Nanobody substitutions against the recombinase XerD

The target is the site-specific recombinase XerD from Enterobacterales, possibly a single domain: MLQMLTLATKQPRRKITRQRLNLEEWKRIFAIADANHRYLGNAMLLAIVTGQRLGDISKMKFSDIWDDHLHVIQEKTGSKIAIPLSLRCDAIDWCLRDVVARCRDYAVSLYMVHFFRATSMAERGAQVKSNTITMNFSKARDKAEINWGDGTPATFHEQRSLSERLYETQGVDTKKLLGHKSQRQTDQYHDDRGKDWIRIM

The starting binder is a nanobody of 114 residues: QVQLVESGGGLVQAEGSLRLSCLVSGDYFILYSMGWYRQAPGKQREFVARIRGAGSTEYADSVRGRFTISKDNSKKTLYLQMGSLQPEDTAVYYCRLGSGSSYWGQGTQVTVSS

The target site combines helical residues, including W26, K27, R28, F30 and D98, with loop residues, including R88, I92, D93 and W94. The nanobody meets it through CDR1 and CDR2. Numbering is sequential along each chain, not by an antibody scheme. All structures and outcomes here are computed, and none has been checked by experiment.

Every substitution is in the binder, and each mutant is compared with the baseline, the best design so far.

Q: How does L31F/Y32R, in CDR1, fare?

A: It ranks lower. Binder L31 rests against target W26, K27 and F30, while Y32 grazes K27. The mutant has no reliable pose. Arginine near that lysine may be repelled, but either substitution could be responsible.

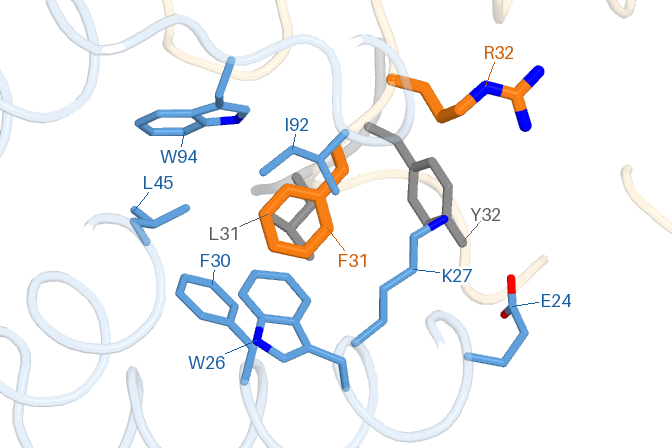
L31F/Y32R near target W26, K27 and F30, with old side chains gray, new ones orange and target residues blue. These views use one predicted model apiece and draw its polar contacts as dashes; the discussion ignores those that don't recur across predictions.

Q: What does Y28L/A54G do?

A: It is predicted to be helpful and becomes the baseline. In CDR1, L28 keeps the tyrosine's contact with target K27 but loses R28. In CDR2, G54 only brushes target W94 and D98, where alanine packed. Reduced contact does not explain the gain, though glycine might let the loop settle better.

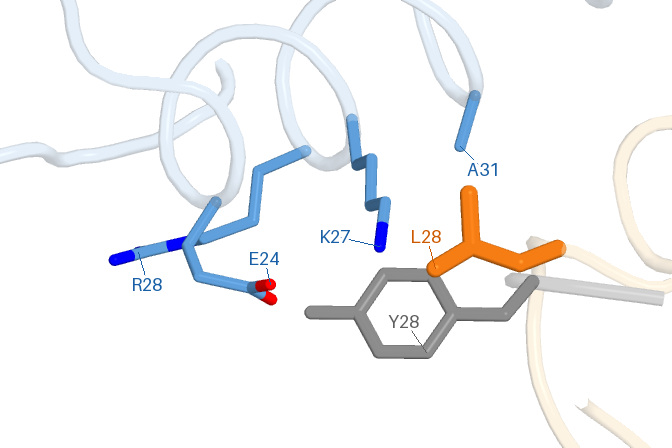
Y28L beside target E24, K27, R28 and A31.

Q: And L28Y/R52H, spanning both loops?

A: This ranks lower. Binder Y28 reaches target K27, R28 and A31. H52 trades arginine's salt bridge to target D93 for a hydrogen bond and avoids the like charge of R88. Binder S56 gains a hydrogen bond to target D98, but L31 loses its packing and backbone hydrogen bond with W94. The losses may outweigh the gains.

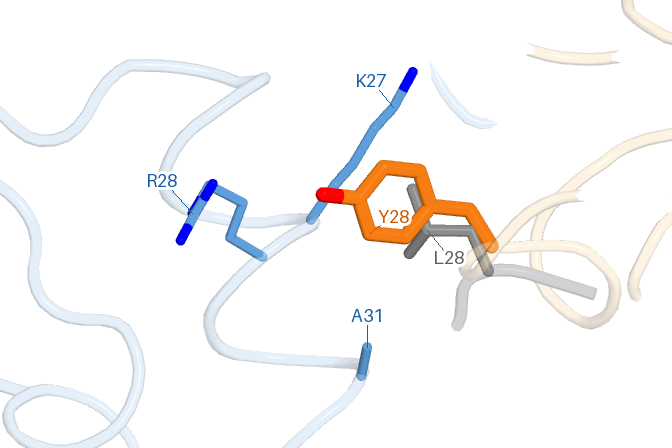
L28Y beside target K27, R28 and A31.

Q: What follows from G53I/G54R in CDR2?

A: The pair is predicted to be very damaging. Both glycines skim target W94, and G54 also skims D98. With large side chains there, no convincing complex emerges, perhaps for lack of room.

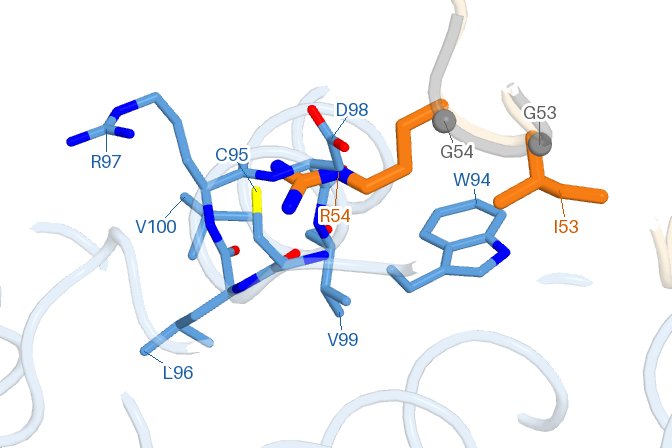
G53I/G54R laid onto the baseline pose, near target W94, C95 and D98.

Q: Where does L28M/Y32W, in CDR1, rank?

A: Far lower. Binder L28 and Y32 both lie against target K27, and the mutant cannot be placed with confidence. The larger tryptophan ring may crowd this spot, although methionine's part is unknown.

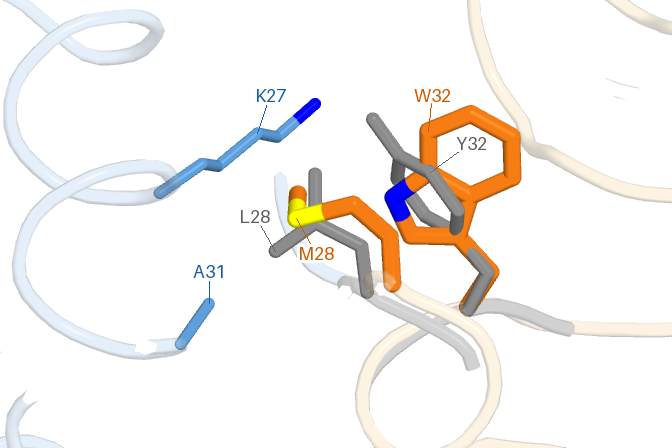
L28M/Y32W with target K27 and A31.

Q: What about D27F/L31D, also in CDR1?

A: It is predicted to be very harmful. Binder D27 hardly meets target A31, whereas L31 nestles among W26, K27, F30 and W94. The pose becomes uncertain, plausibly because a charged aspartate is costly to bury among aromatic rings.

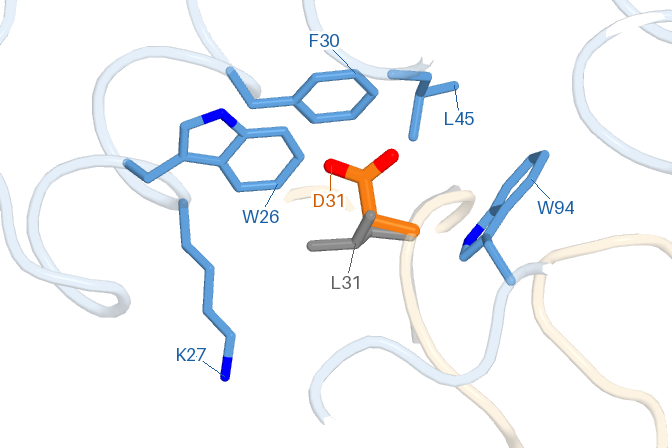
L31D laid onto the baseline pose, among target W26, K27, F30 and W94.

Q: How does L31F/Y32Q/R52H compare?

A: It ranks far higher, and all three substitutions enter the baseline. The pose shifts. Binder F31 adds target I92 to leucine's packing partners, while Q32 leaves K27 and lightly touches I92 and D93. H52 lies against target R88 and hydrogen-bonds to D93, replacing the salt bridge and relieving the like-charge pairing.

New backbone hydrogen bonds link binder I30 to target W94, and binder S33 and G53 to D93, although S33 loses its earlier bond. F31 and H52 each appeared in a lower-ranked mutant, so their value seems to depend on context, and no single substitution can take the credit.

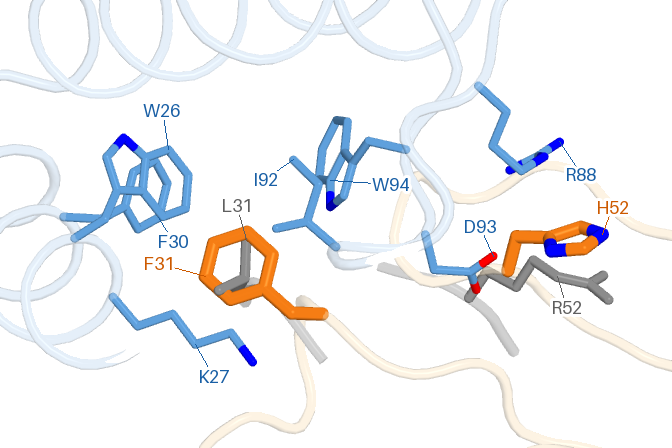
L31F and R52H with target W26, F30, R88, I92, D93 and W94.

Q: What is the effect of G53W/G54F in CDR2?

A: Severe damage is predicted. Both glycines now make backbone-to-backbone hydrogen bonds with target D93. Such a close approach probably leaves no space for aromatic rings, and the mutant finds no dependable pose.

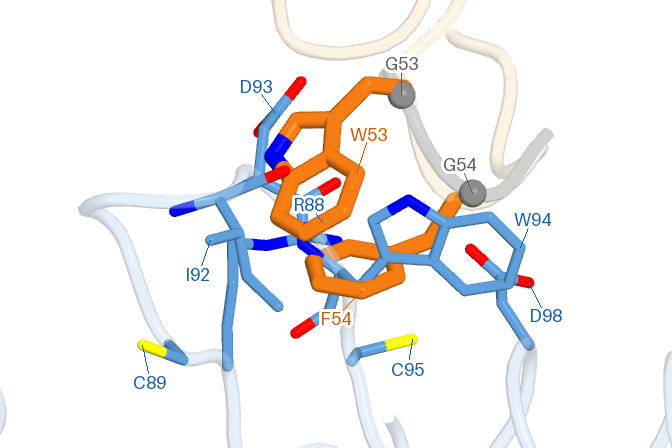
G53W/G54F laid onto the baseline pose, near target D93, W94 and D98.

Q: And H52R/G54F/S56R, in the same loop?

A: This mutant ranks far lower. Binder H52 and G54 hydrogen-bond to target D93, and S56 to D98. Arginines might seem to suit those aspartates, yet the placement becomes unreliable. Repulsion from target R88 and crowding at binder position 54 are both possible causes.

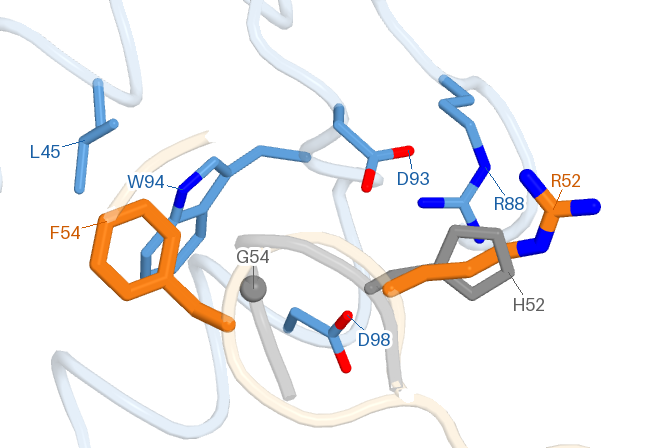
H52R and G54F laid onto the baseline pose, near target R88, D93 and D98.

Q: How does I30V/F31Y, in CDR1, do?

A: It is predicted to be highly damaging. Binder I30 leans on target F30, and binder F31 occupies the patch around W26, I92 and W94. No trustworthy pose remains. Valine removes a carbon and tyrosine adds a hydroxyl, and a snug nonpolar fit might be upset by either.

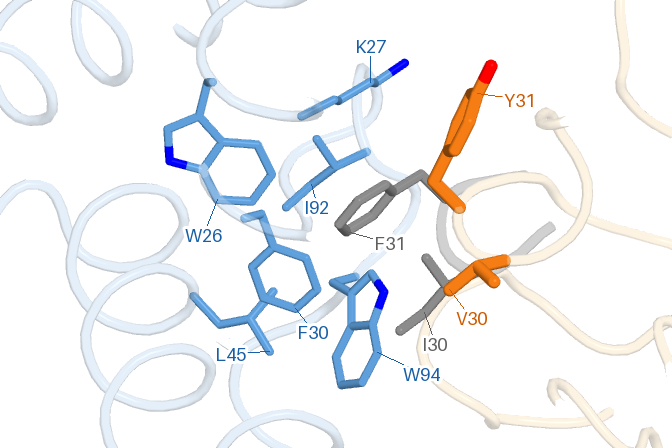
I30V/F31Y laid onto the baseline pose, near target W26, F30, I92 and W94.

Q: What comes of S33M/S56T, one in each loop?

A: It is predicted to be tolerated, ranking about level, and the baseline stays. Binder M33 keeps the backbone hydrogen bond to target D93 and adds packing there. T56 retains a hydroxyl and, like serine, bonds to target D98 through both side chain and backbone.

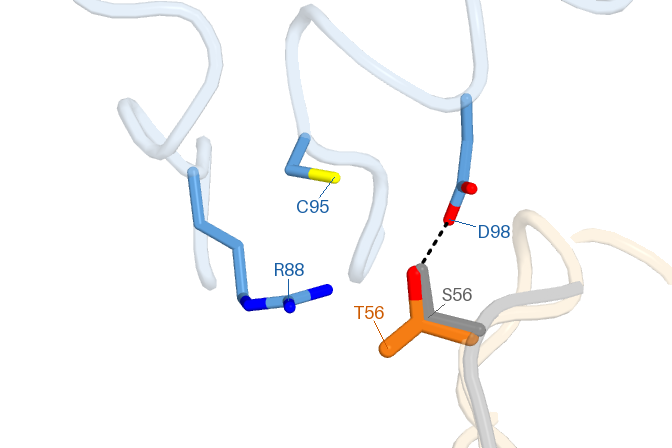
S56T beside target R88, C95 and D98.

Q: Where does H52F/G55R, in CDR2, land?

A: It ranks lower. Binder F52 still presses on target D93 but cannot hydrogen-bond to it, and the R88 contact disappears. R55, like glycine, only grazes target D98, forming no salt bridge. Losing histidine's polar ring is a plausible cost.

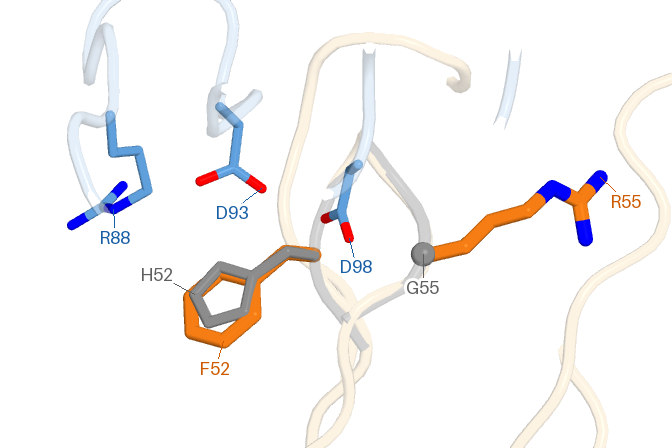
H52F/G55R with target R88, D93 and D98.

Q: What happens with S33L/G54W?

A: The prediction is that it is very harmful. Binder S33 and G54 both hydrogen-bond to target D93 through their backbones, and the mutant has no credible pose. Since methionine was accepted at 33, tryptophan at the close-set position 54 is the likelier cause.

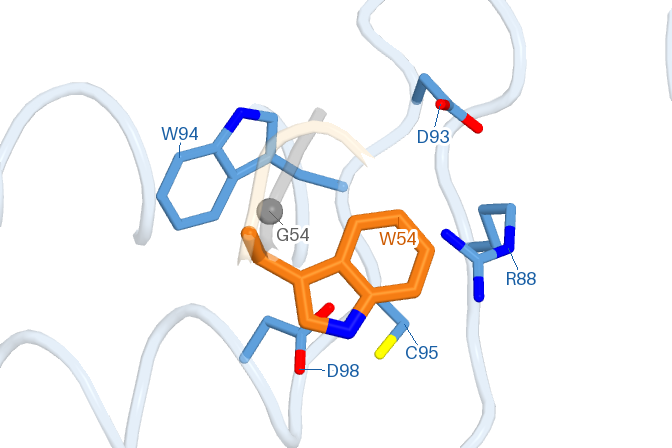
G54W laid onto the baseline pose, near target D93, W94 and D98.

Q: How does L28Y/S33R, in CDR1, compare?

A: It is predicted to be advantageous, and both substitutions are carried forward. Binder Y28 spans target K27 and R28, where leucine reached only K27. R33 forms a salt bridge with target D93 in place of serine's backbone hydrogen bond. Charge pairing may drive the gain, especially as L28Y also occurred in a lower-ranked mutant, but neither change is tested alone.

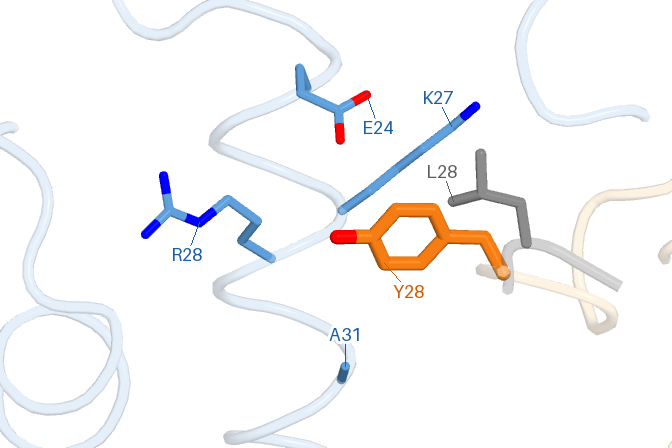
L28Y with target E24, K27, R28 and A31.

Q: What of F31H/Q32F in the same loop?

A: It ranks far lower, with no well-defined pose. Histidine is smaller and more polar than binder F31, so it probably suits the target's aromatic patch less well. Phenylalanine also adds bulk where Q32 just skims target D93.

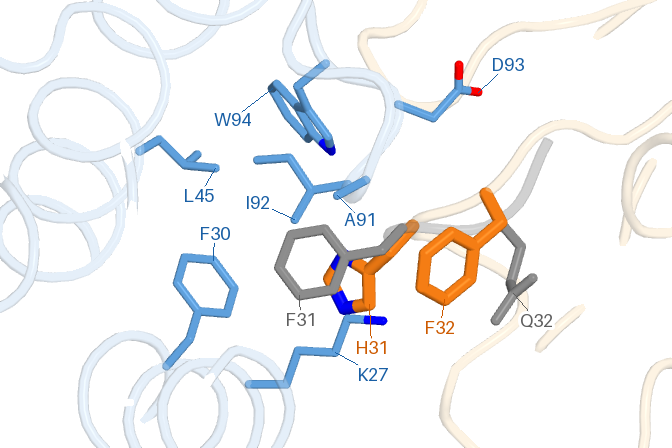
F31H/Q32F laid onto the baseline pose, near target F30, I92, D93 and W94.

Q: What does G55P/S56E do in CDR2?

A: It is predicted to be strongly damaging. Binder P55 gains packing against target W94 and D98. E56 keeps the backbone hydrogen bond to D98 but swaps serine's side-chain bond for a nearby like charge. Repulsion is a likely cost, and proline may also strain the loop.

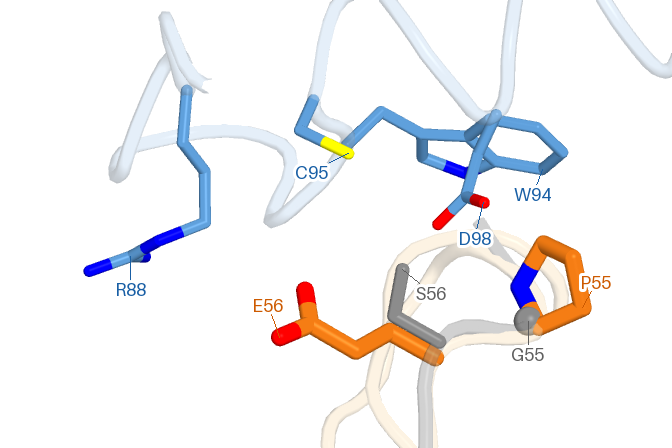
G55P/S56E with target R88, W94 and D98.

Q: And H52E/S56Y, also in CDR2?

A: It ranks far lower. Binder H52 hydrogen-bonds to target R88 and D93, whereas E52 loses both bonds and brings negative charge near D93 and D98. Y56 gives up both of serine's bonds to D98, and binder R33 ends up near the like-charged target R88. Lost bonds and repulsion probably act together.

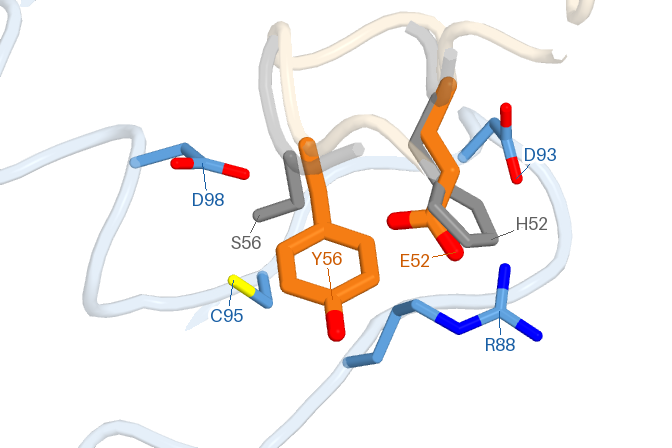
H52E/S56Y with target R88, D93 and D98.

The best design overall is the baseline established by L28Y/S33R. It ranks far higher than the start and has a confidently predicted interface. Position 28 is tyrosine again, so the net substitutions are L31F/Y32Q/S33R/R52H/A54G.

Its sequence is: QVQLVESGGGLVQAEGSLRLSCLVSGDYFIFQRMGWYRQAPGKQREFVARIHGGGSTEYADSVRGRFTISKDNSKKTLYLQMGSLQPEDTAVYYCRLGSGSSYWGQGTQVTVSS

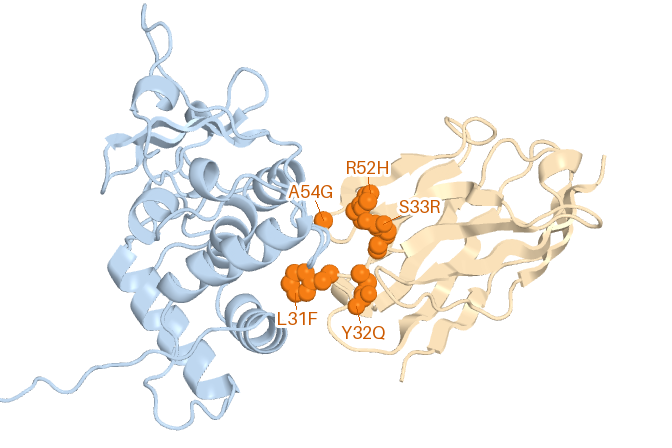
The final complex, with the target pale blue, the binder pale orange and side chains that differ from the start as orange spheres.

In CDR1, the predictions favor nonpolar side chains at binder positions 30 and 31: isoleucine against target F30 and W94, and phenylalanine among W26, K27, F30, I92 and W94. Tyrosine at 28 covers target K27 and R28, though leucine also serves, and glutamine at 32 accompanies the favored pose.

Around target D93, they favor arginine at binder 33 for a salt bridge and histidine at 52 to hydrogen-bond with both D93 and R88. Glycines at 53 and 54 appear to let the backbone reach D93, while serine or threonine at 56 supplies a small hydroxyl for D98.

Because substitutions always come in groups, the cautions are inferences. The predictions argue against polar or charged groups at binder 31, bulk at 53 and 54, and acidic side chains at 52 or 56, beside the target's aspartates.